Scientist: Which residue stands out at this site?

Colleague: A loop tyrosine that offers both its ring and its backbone to the nanobody. The target is a putative pyridoxamine 5'-phosphate oxidase domain protein from Acidimicrobiia. All structures and binding effects here are predicted, not measured.

Scientist: The target sequence is MSIPVDPSQLETQLKQFGYSAFLLTVRDDETSHVAHMTFRFENDSIYCPISKSAARNIAKRSKVVVLWPPYETDGYSMIVDAECVTEGEELKVTPKSGVLHRPAAPETPNELDCGSDCAPLGA

The starting nanobody is QVQLQESGGGLVQAGGSLRLSCAASGNTSDDYVMGWYRQAPGKEREFVAGIIFSNTDYADSVKGRFTISRDNAKNTVYLQMNSLKPEDTAVYYCAATHVLYGKTYWGQGTQVTVSS

Here is the predicted structure of the unmutated complex.
Amino acid sequence: MSIPVDPSQLETQLKQFGYSAFLLTVRDDETSHVAHMTFRFENDSIYCPISKSAARNIAKRSKVVVLWPPYETDGYSMIVDAECVTEGEELKVTPKSGVLHRPAAPETPNELDCGSDCAPLGA
Amino acid sequence: QVQLQESGGGLVQAGGSLRLSCAASGNTSDDYVMGWYRQAPGKEREFVAGIIFSNTDYADSVKGRFTISRDNAKNTVYLQMNSLKPEDTAVYYCAATHVLYGKTYWGQGTQVTVSS
Repeated sequence: MSIPVDPSQLETQLKQFGYSAFLLTVRDDETSHVAHMTFRFENDSIYCPISKSAARNIAKRSKVVVLWPPYETDGYSMIVDAECVTEGEELKVTPKSGVLHRPAAPETPNELDCGSDCAPLGA
Repeated sequence: QVQLQESGGGLVQAGGSLRLSCAASGNTSDDYVMGWYRQAPGKEREFVAGIIFSNTDYADSVKGRFTISRDNAKNTVYLQMNSLKPEDTAVYYCAATHVLYGKTYWGQGTQVTVSS
């Protein structure tokens, strides 16, 4: 289940999710790089400290994802597609689109506690 | 704690329309995704539509026919159901799901029956 989040609503959602999130960039070999970053919000964009890996990746592939995981298993993730550029000693992340995402349907009060697919990673 | 009360269900002929209402107690504005789910006999409960702020999502089976909306002053969520089909026959449940924690509060449900 995915509900759109407009970039203009990002600040409101940041007040709920907080300012720590995962920045996903693409390496030269097309694998994903993931870093846990702390962001500040300014003028409808978010900013985090520059890192060598992220700066190298976005120089060639500026499309990135920022992921806020759910606080609990059944909560929503916030997933933001963005453009990322180096700006001074920071990365500037400009949101283009986003969603609140939840993989499992809610259950009735009498159902099992696990309301989502509960499979071990790599099983 | 959130309490939800659905209304507006009933019997309708195929091609007809109904409007469901869900009155909520407690503050559900920014912290909750409000939604409608349905359960037909012998089937699992399935998502129909959800809303937070002015942003909405729909199950593919209802896109273009159903519209979810919200009146924050009345703390009420609506489901306008148009072009109803016999396949839409189900008990419809209002739900409030906390964005961060996933805790879901359910209404008692309202029956919608679409005759051919």

Numbering runs sequentially along each chain. How do they meet?

Colleague: Binder CDR3 pairs with the backbone of that tyrosine, target Tyr76, and of Tyr71 and Glu72. CDR2 lies along the target's N-terminal strand, and CDR1 reaches helical Gln16.

Scientist: Take the binder mutations Asn55 to Leu, Thr56 to Val and Leu100 to Ser.

Colleague: Predicted affinity is far lower. No reliable pose emerges, so the cause is uncertain. In the starting design, Asn55 hydrogen-bonds to target Pro4 and Gln9, while Leu100 rests against target Gln16, Phe17 and Tyr71.

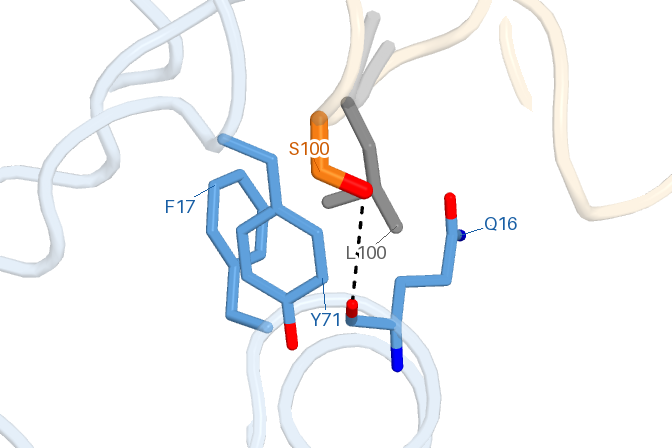
Leu100 to Ser near target Gln16, Phe17 and Tyr71, with the old side chain gray, the new one orange and the target blue. Here and below, any dashes link polar atoms that lie close in one sampled model; some don't hold up in repeat predictions, and the text doesn't count them.

Scientist: What about Asp31 to Ser, Phe53 to Leu and Val99 to Ile?

Colleague: This mutant is superior by the score and becomes the running best. Ser31 hydrogen-bonds to target Gln16, which Asp only grazes. Ile99 keeps valine's contact with target Phe17 and adds packing against Gln16 and Tyr76, while Leu53 still meets target Thr12. Fuller packing and new hydrogen bonding may share the credit.

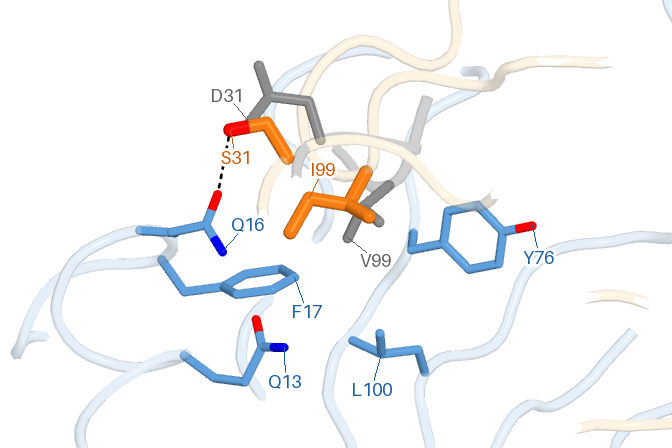
Val99 to Ile and Asp31 to Ser near target Gln16, Phe17 and Tyr76.

Scientist: From there, Ser31 to Gly, Ile52 to Trp and Lys103 to Arg?

Colleague: Predicted affinity is about unchanged, so the running best stays. Trp52 trades target Ile3 for Val5, Gln13, Gln16 and Phe17, but binder positions 30 and 31 lose their hydrogen bonds to Gln16. Gains and losses may cancel.

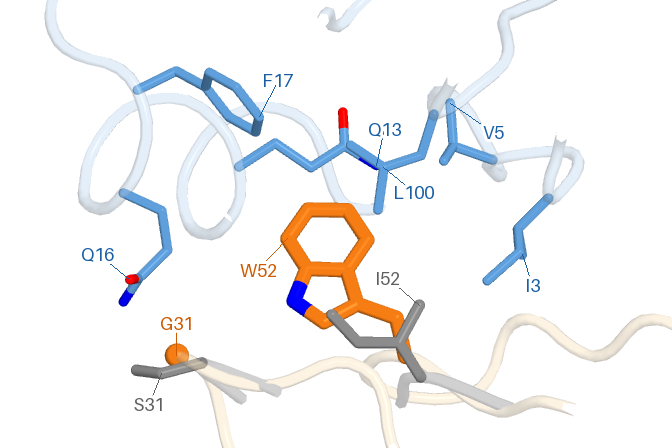
Ile52 to Trp and Ser31 to Gly near target Ile3, Gln16 and Phe17.

Scientist: And Tyr101 to Lys with Thr104 to Glu, in CDR3?

Colleague: The predicted effect is neutral. Glu104 forms a salt bridge with target Arg102, but target Tyr71 loses its packing with position 101 and its backbone bond to binder Leu100. An exposed charge pair may only just repay that.

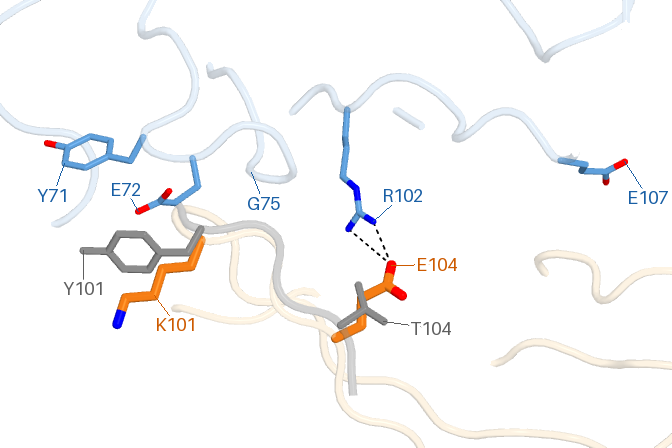
Tyr101 to Lys and Thr104 to Glu near target Tyr71, Glu72 and Arg102.

Scientist: Suppose CDR2 takes Ile51 to Thr, Ile52 to Val and Leu53 to Tyr.

Colleague: That is predicted to destabilize the complex. Tyr53 gains a hydrogen bond to target Gln13, but the shorter Val52 no longer reaches target Leu100, and binder Ile99 stops packing against target Tyr76. Lost hydrophobic contact may outweigh the polar gain.

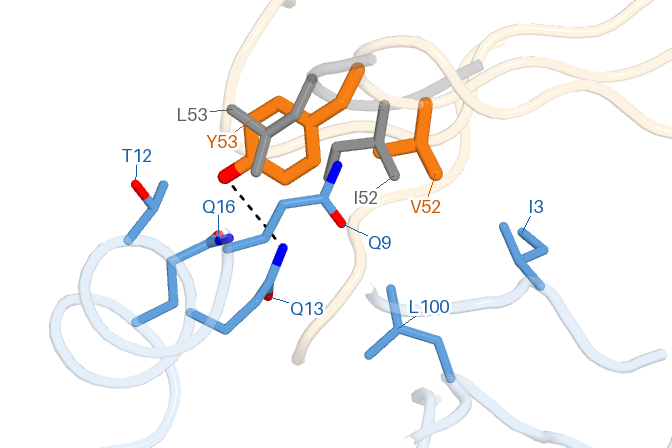
Leu53 to Tyr and Ile52 to Val near target Ile3, Gln13 and Leu100.

Scientist: How do Asn55 to Arg and Leu100 to Gly fare?

Colleague: They are inferior by the score. Arg55 makes a salt bridge with target Asp6. Gly100 keeps the backbone bonds but has no side chain to cover target Gln16, Phe17 and Tyr71, which is probably the main cost.

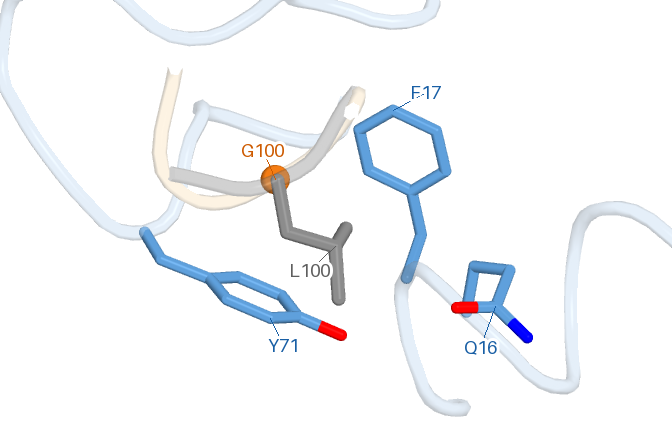
Leu100 to Gly near target Gln16, Phe17 and Tyr71.

Scientist: What happens with Gly50 to Asn and Asp57 to Ile?

Colleague: The score is essentially level. Ile57 gives up aspartate's packing against target Ser2 and Ile3, and Asn50 only brushes the target. Those contacts seem to contribute little.

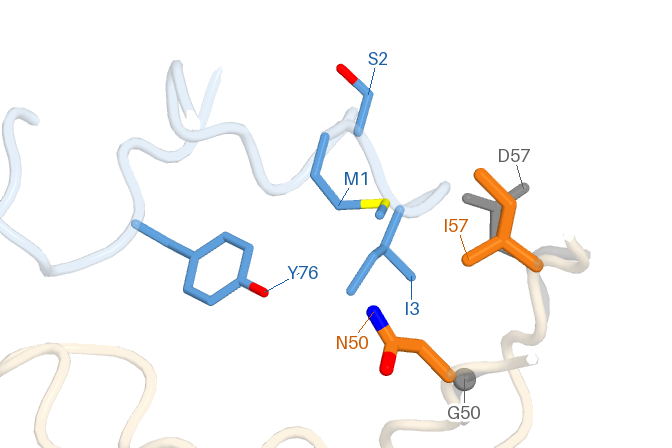
Asp57 to Ile and Gly50 to Asn near target Met1, Ser2 and Ile3.

Scientist: And Asn55 to Gly with Thr56 to Arg?

Colleague: Predicted affinity is much higher, making this the running best. Gly55 gives up asparagine's hydrogen bonds to target Pro4 and Gln9, and Arg56 makes little contact. However, binder Ser54 gains a backbone bond to Gln9, and Leu53 reaches target Gln13. Glycine's flexibility may let CDR2 settle against the helix, though neither mutation appears alone.

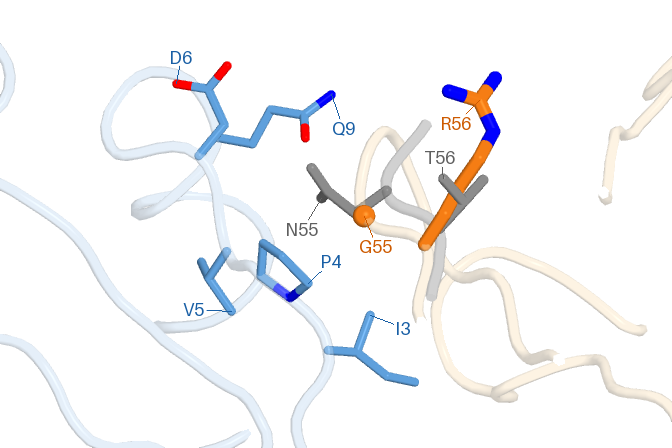
Asn55 to Gly and Thr56 to Arg near target Ile3, Pro4 and Gln9.

Scientist: On that background, Ile52 to Tyr, Ser54 to Gln and Ile99 to Tyr?

Colleague: The predicted effect is strongly negative. Both tyrosines hydrogen-bond to target Gln13, but Gln54 loses serine's bonds to target Gln9, and binder Leu53 leaves target Thr12 and Gln13. The larger side chains may push CDR2 off the helix.

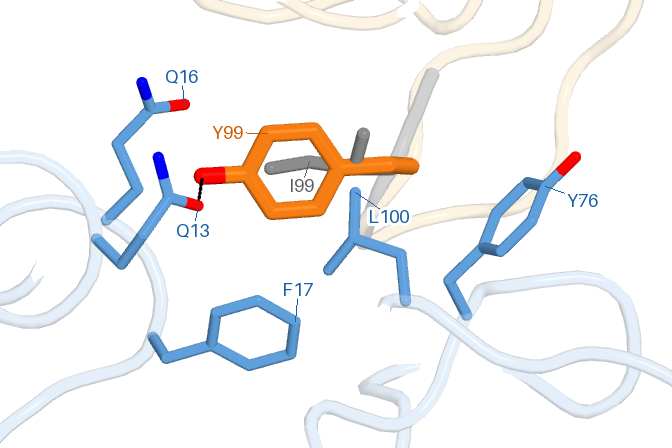
Ile99 to Tyr near target Gln13, Phe17 and Tyr76.

Scientist: What of Asp30 to Glu and Gly55 to Glu?

Colleague: The mutant is far inferior by the score. Glu30 keeps aspartate's contacts, whereas Glu55 puts negative charge beside target Asp6. Binder Ile52 loses target Ile3, and Ser54 loses its backbone bond to target Gln9. Repulsion and the loss of glycine could both matter.

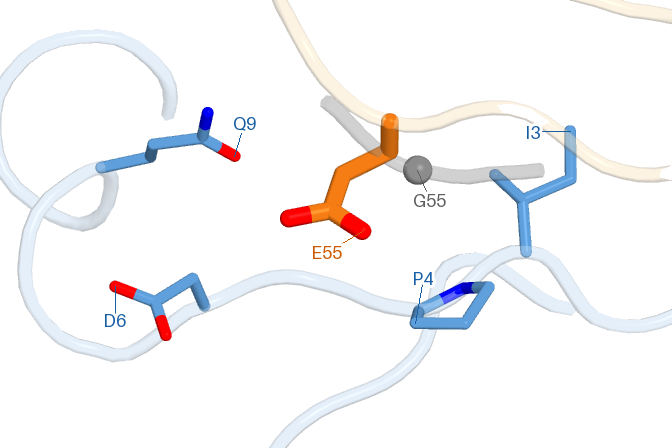
Gly55 to Glu near target Pro4, Asp6 and Gln9.

Scientist: Consider Asp30 to Leu, Leu53 to Ile and Gly55 to Asn.

Colleague: Predicted affinity is much lower. Asn55 recovers its hydrogen bonds, yet Ser54 loses its backbone bond to target Gln9. Ile53 keeps only Thr12 of leucine's helix partners, and Leu30 loses that same target residue. Close helix packing seems worth more than asparagine's bonds.

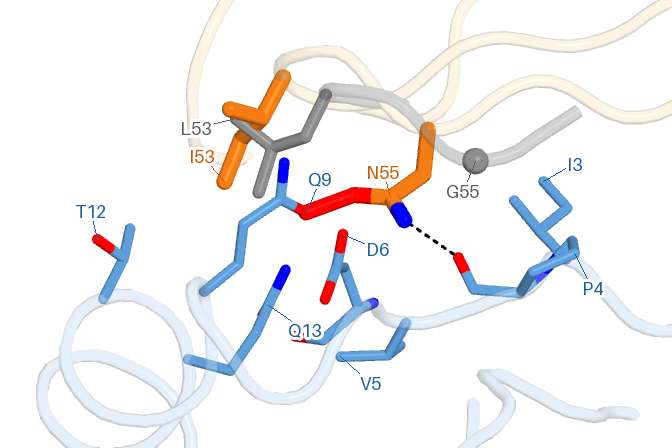
Leu53 to Ile and Gly55 to Asn near target Pro4, Gln9 and Thr12.

Scientist: How about Asp30 to Gln, Ile52 to Trp and Thr97 to Trp?

Colleague: They are predicted to destabilize the complex greatly. Trp97 adds contacts with target Asp74, Tyr76 and Arg102, and Trp52 reaches target Gln13. But Gln30, Leu53 and Ser54 each lose a hold on the target helix. Trp52 is tolerated in an earlier mutant, so the combination or the altered CDR2 may be responsible.

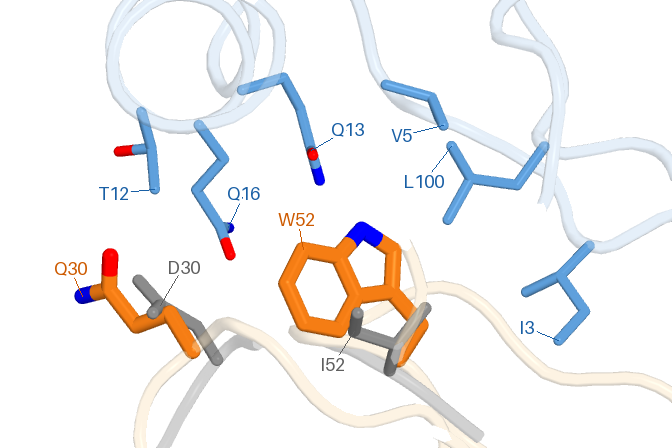
Ile52 to Trp and Asp30 to Gln near target Ile3, Thr12 and Gln13.

Scientist: And Asp30 to Lys, Gly55 to Met and Leu100 to Arg?

Colleague: The predicted effect is sharply negative. Without a dependable pose, contacts cannot explain it. Arginine may be a poor substitute for leucine beside target Phe17 and Tyr71, but the other mutations could contribute.

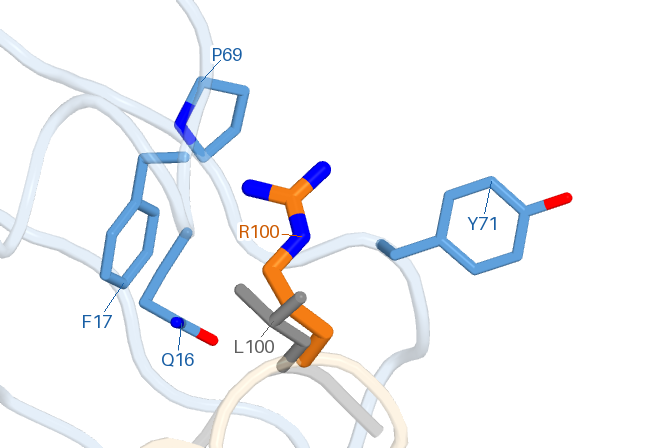
Leu100 to Arg near target Gln16, Phe17 and Tyr71.

Scientist: What follows from Asp57 to Lys, Leu100 to Tyr and Gly102 to Asn?

Colleague: Predicted affinity is lower. Tyr100 keeps leucine's packing partners, and Asn102 meets target Gly75, but CDR3's backbone bonds to target Tyr71, Glu72 and Tyr76 disappear. Added bulk may prevent the backbones from pairing. Lys57 also loses its packing against target Ser2.

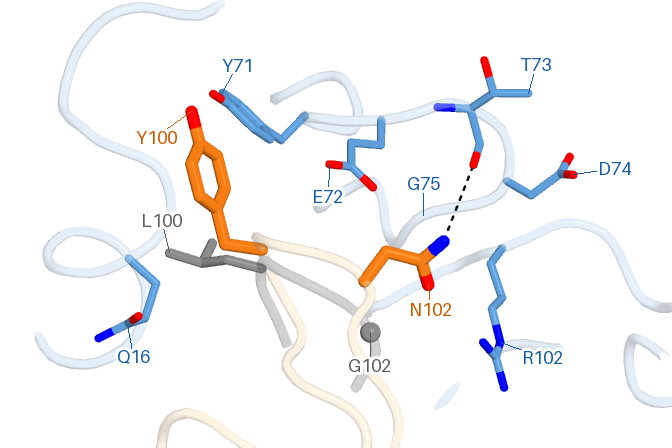
Leu100 to Tyr and Gly102 to Asn near target Tyr71, Glu72 and Gly75.

Scientist: Take Ile52 to Thr, Arg56 to Val and Thr104 to Asn.

Colleague: This one is inferior by the score. Like Val52, Thr52 holds target Ile3 but misses target Leu100, again suggesting that reach matters. Binder Leu53 also comes off the helix, while Val56 and Asn104 only skim the target.

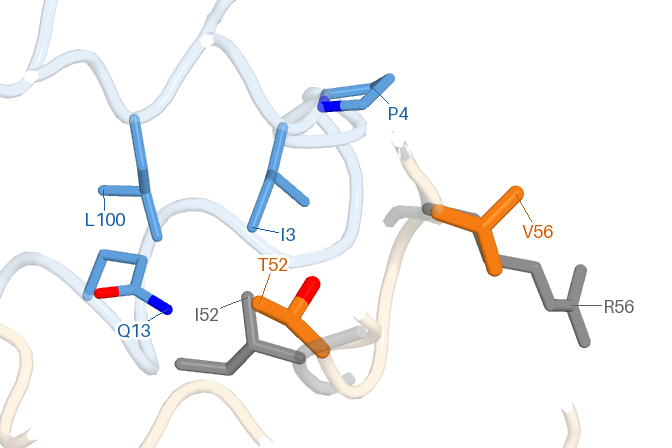
Ile52 to Thr and Arg56 to Val near target Ile3, Pro4 and Leu100.

Scientist: What about Val33 to Leu, Ile99 to Phe and Leu100 to Phe?

Colleague: Predicted affinity is far lower, and the binder's placement is uncertain. In the running best, these residues pack against target Ile3, Phe17, Tyr71 and Tyr76. Enlarging them together may overfill the site, though that is conjecture.

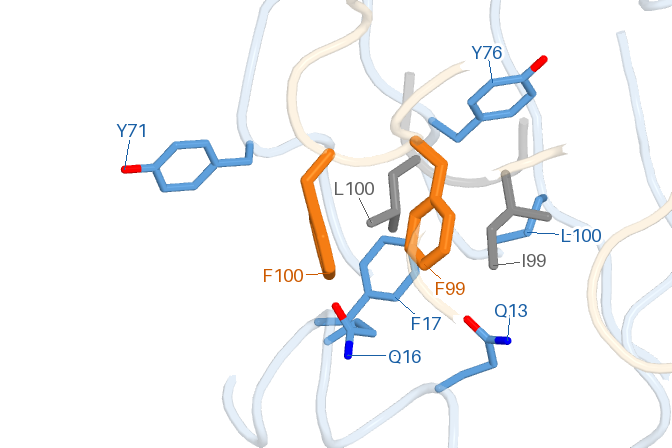
Leu100 to Phe and Ile99 to Phe near target Phe17, Tyr71 and Tyr76.

Scientist: And Gly50 to Trp, Thr97 to Arg and Gly102 to Met?

Colleague: The predicted effect is heavily negative, and the pose moves. Trp50 and Met102 add packing, but Arg97 sits near the like charge of target Arg102. Binder Val33, Phe47 and Ile52 lose target Ile3, Met1 and Leu100, respectively. Crowding and repulsion are both plausible causes.

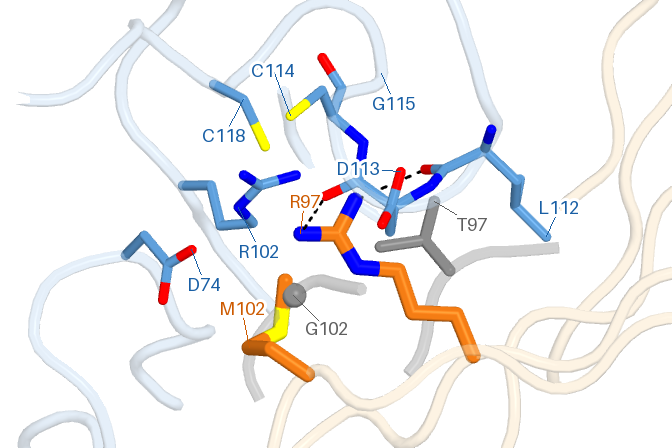
Gly102 to Met and Thr97 to Arg near target Asp74 and Arg102.

Scientist: Which design comes out best overall?

Colleague: The one carrying Ser31, Leu53, Gly55, Arg56 and Ile99. It is far superior to the start by the score, with moderate confidence in its predicted interface.

Its sequence is QVQLQESGGGLVQAGGSLRLSCAASGNTSDSYVMGWYRQAPGKEREFVAGIILSGRDYADSVKGRFTISRDNAKNTVYLQMNSLKPEDTAVYYCAATHILYGKTYWGQGTQVTVSS

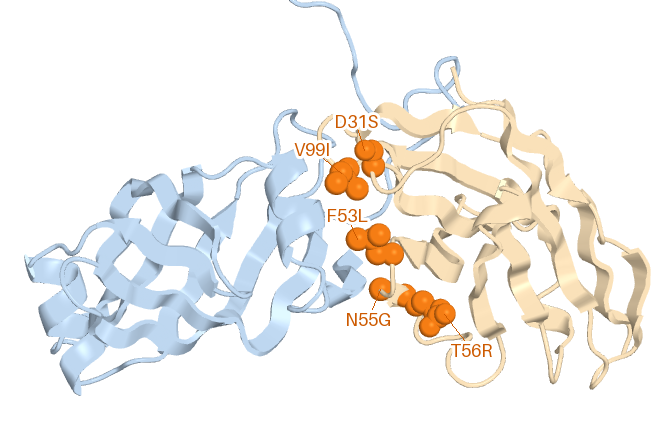
The final complex, with the target pale blue, the binder pale orange and side chains that differ from the start as orange spheres.

Scientist: So what does this target want from a binder?

Colleague: The predictions favor medium-sized aliphatic side chains and intact backbone pairing. Binder Ile99 and Leu100 cover target Phe17 and the loop tyrosines while bonding to that loop's backbone. Ile52 spans target Ile3 and Leu100, and Leu53 lies along the helix. Small polar Ser31 and Ser54 suit target Gln16 and Gln9, Asp30 holds Thr12 and Gln16, and flexible Gly55 is favored together with Arg56.

Most mutations come in groups, so the cautions are inferences. The predictions argue against shortening binder position 52, replacing binder Leu100, putting aromatics at 99, or placing like charges beside target Asp6 or Arg102. They do not reward extra contacts that cost the binder its fit against the helix and loop.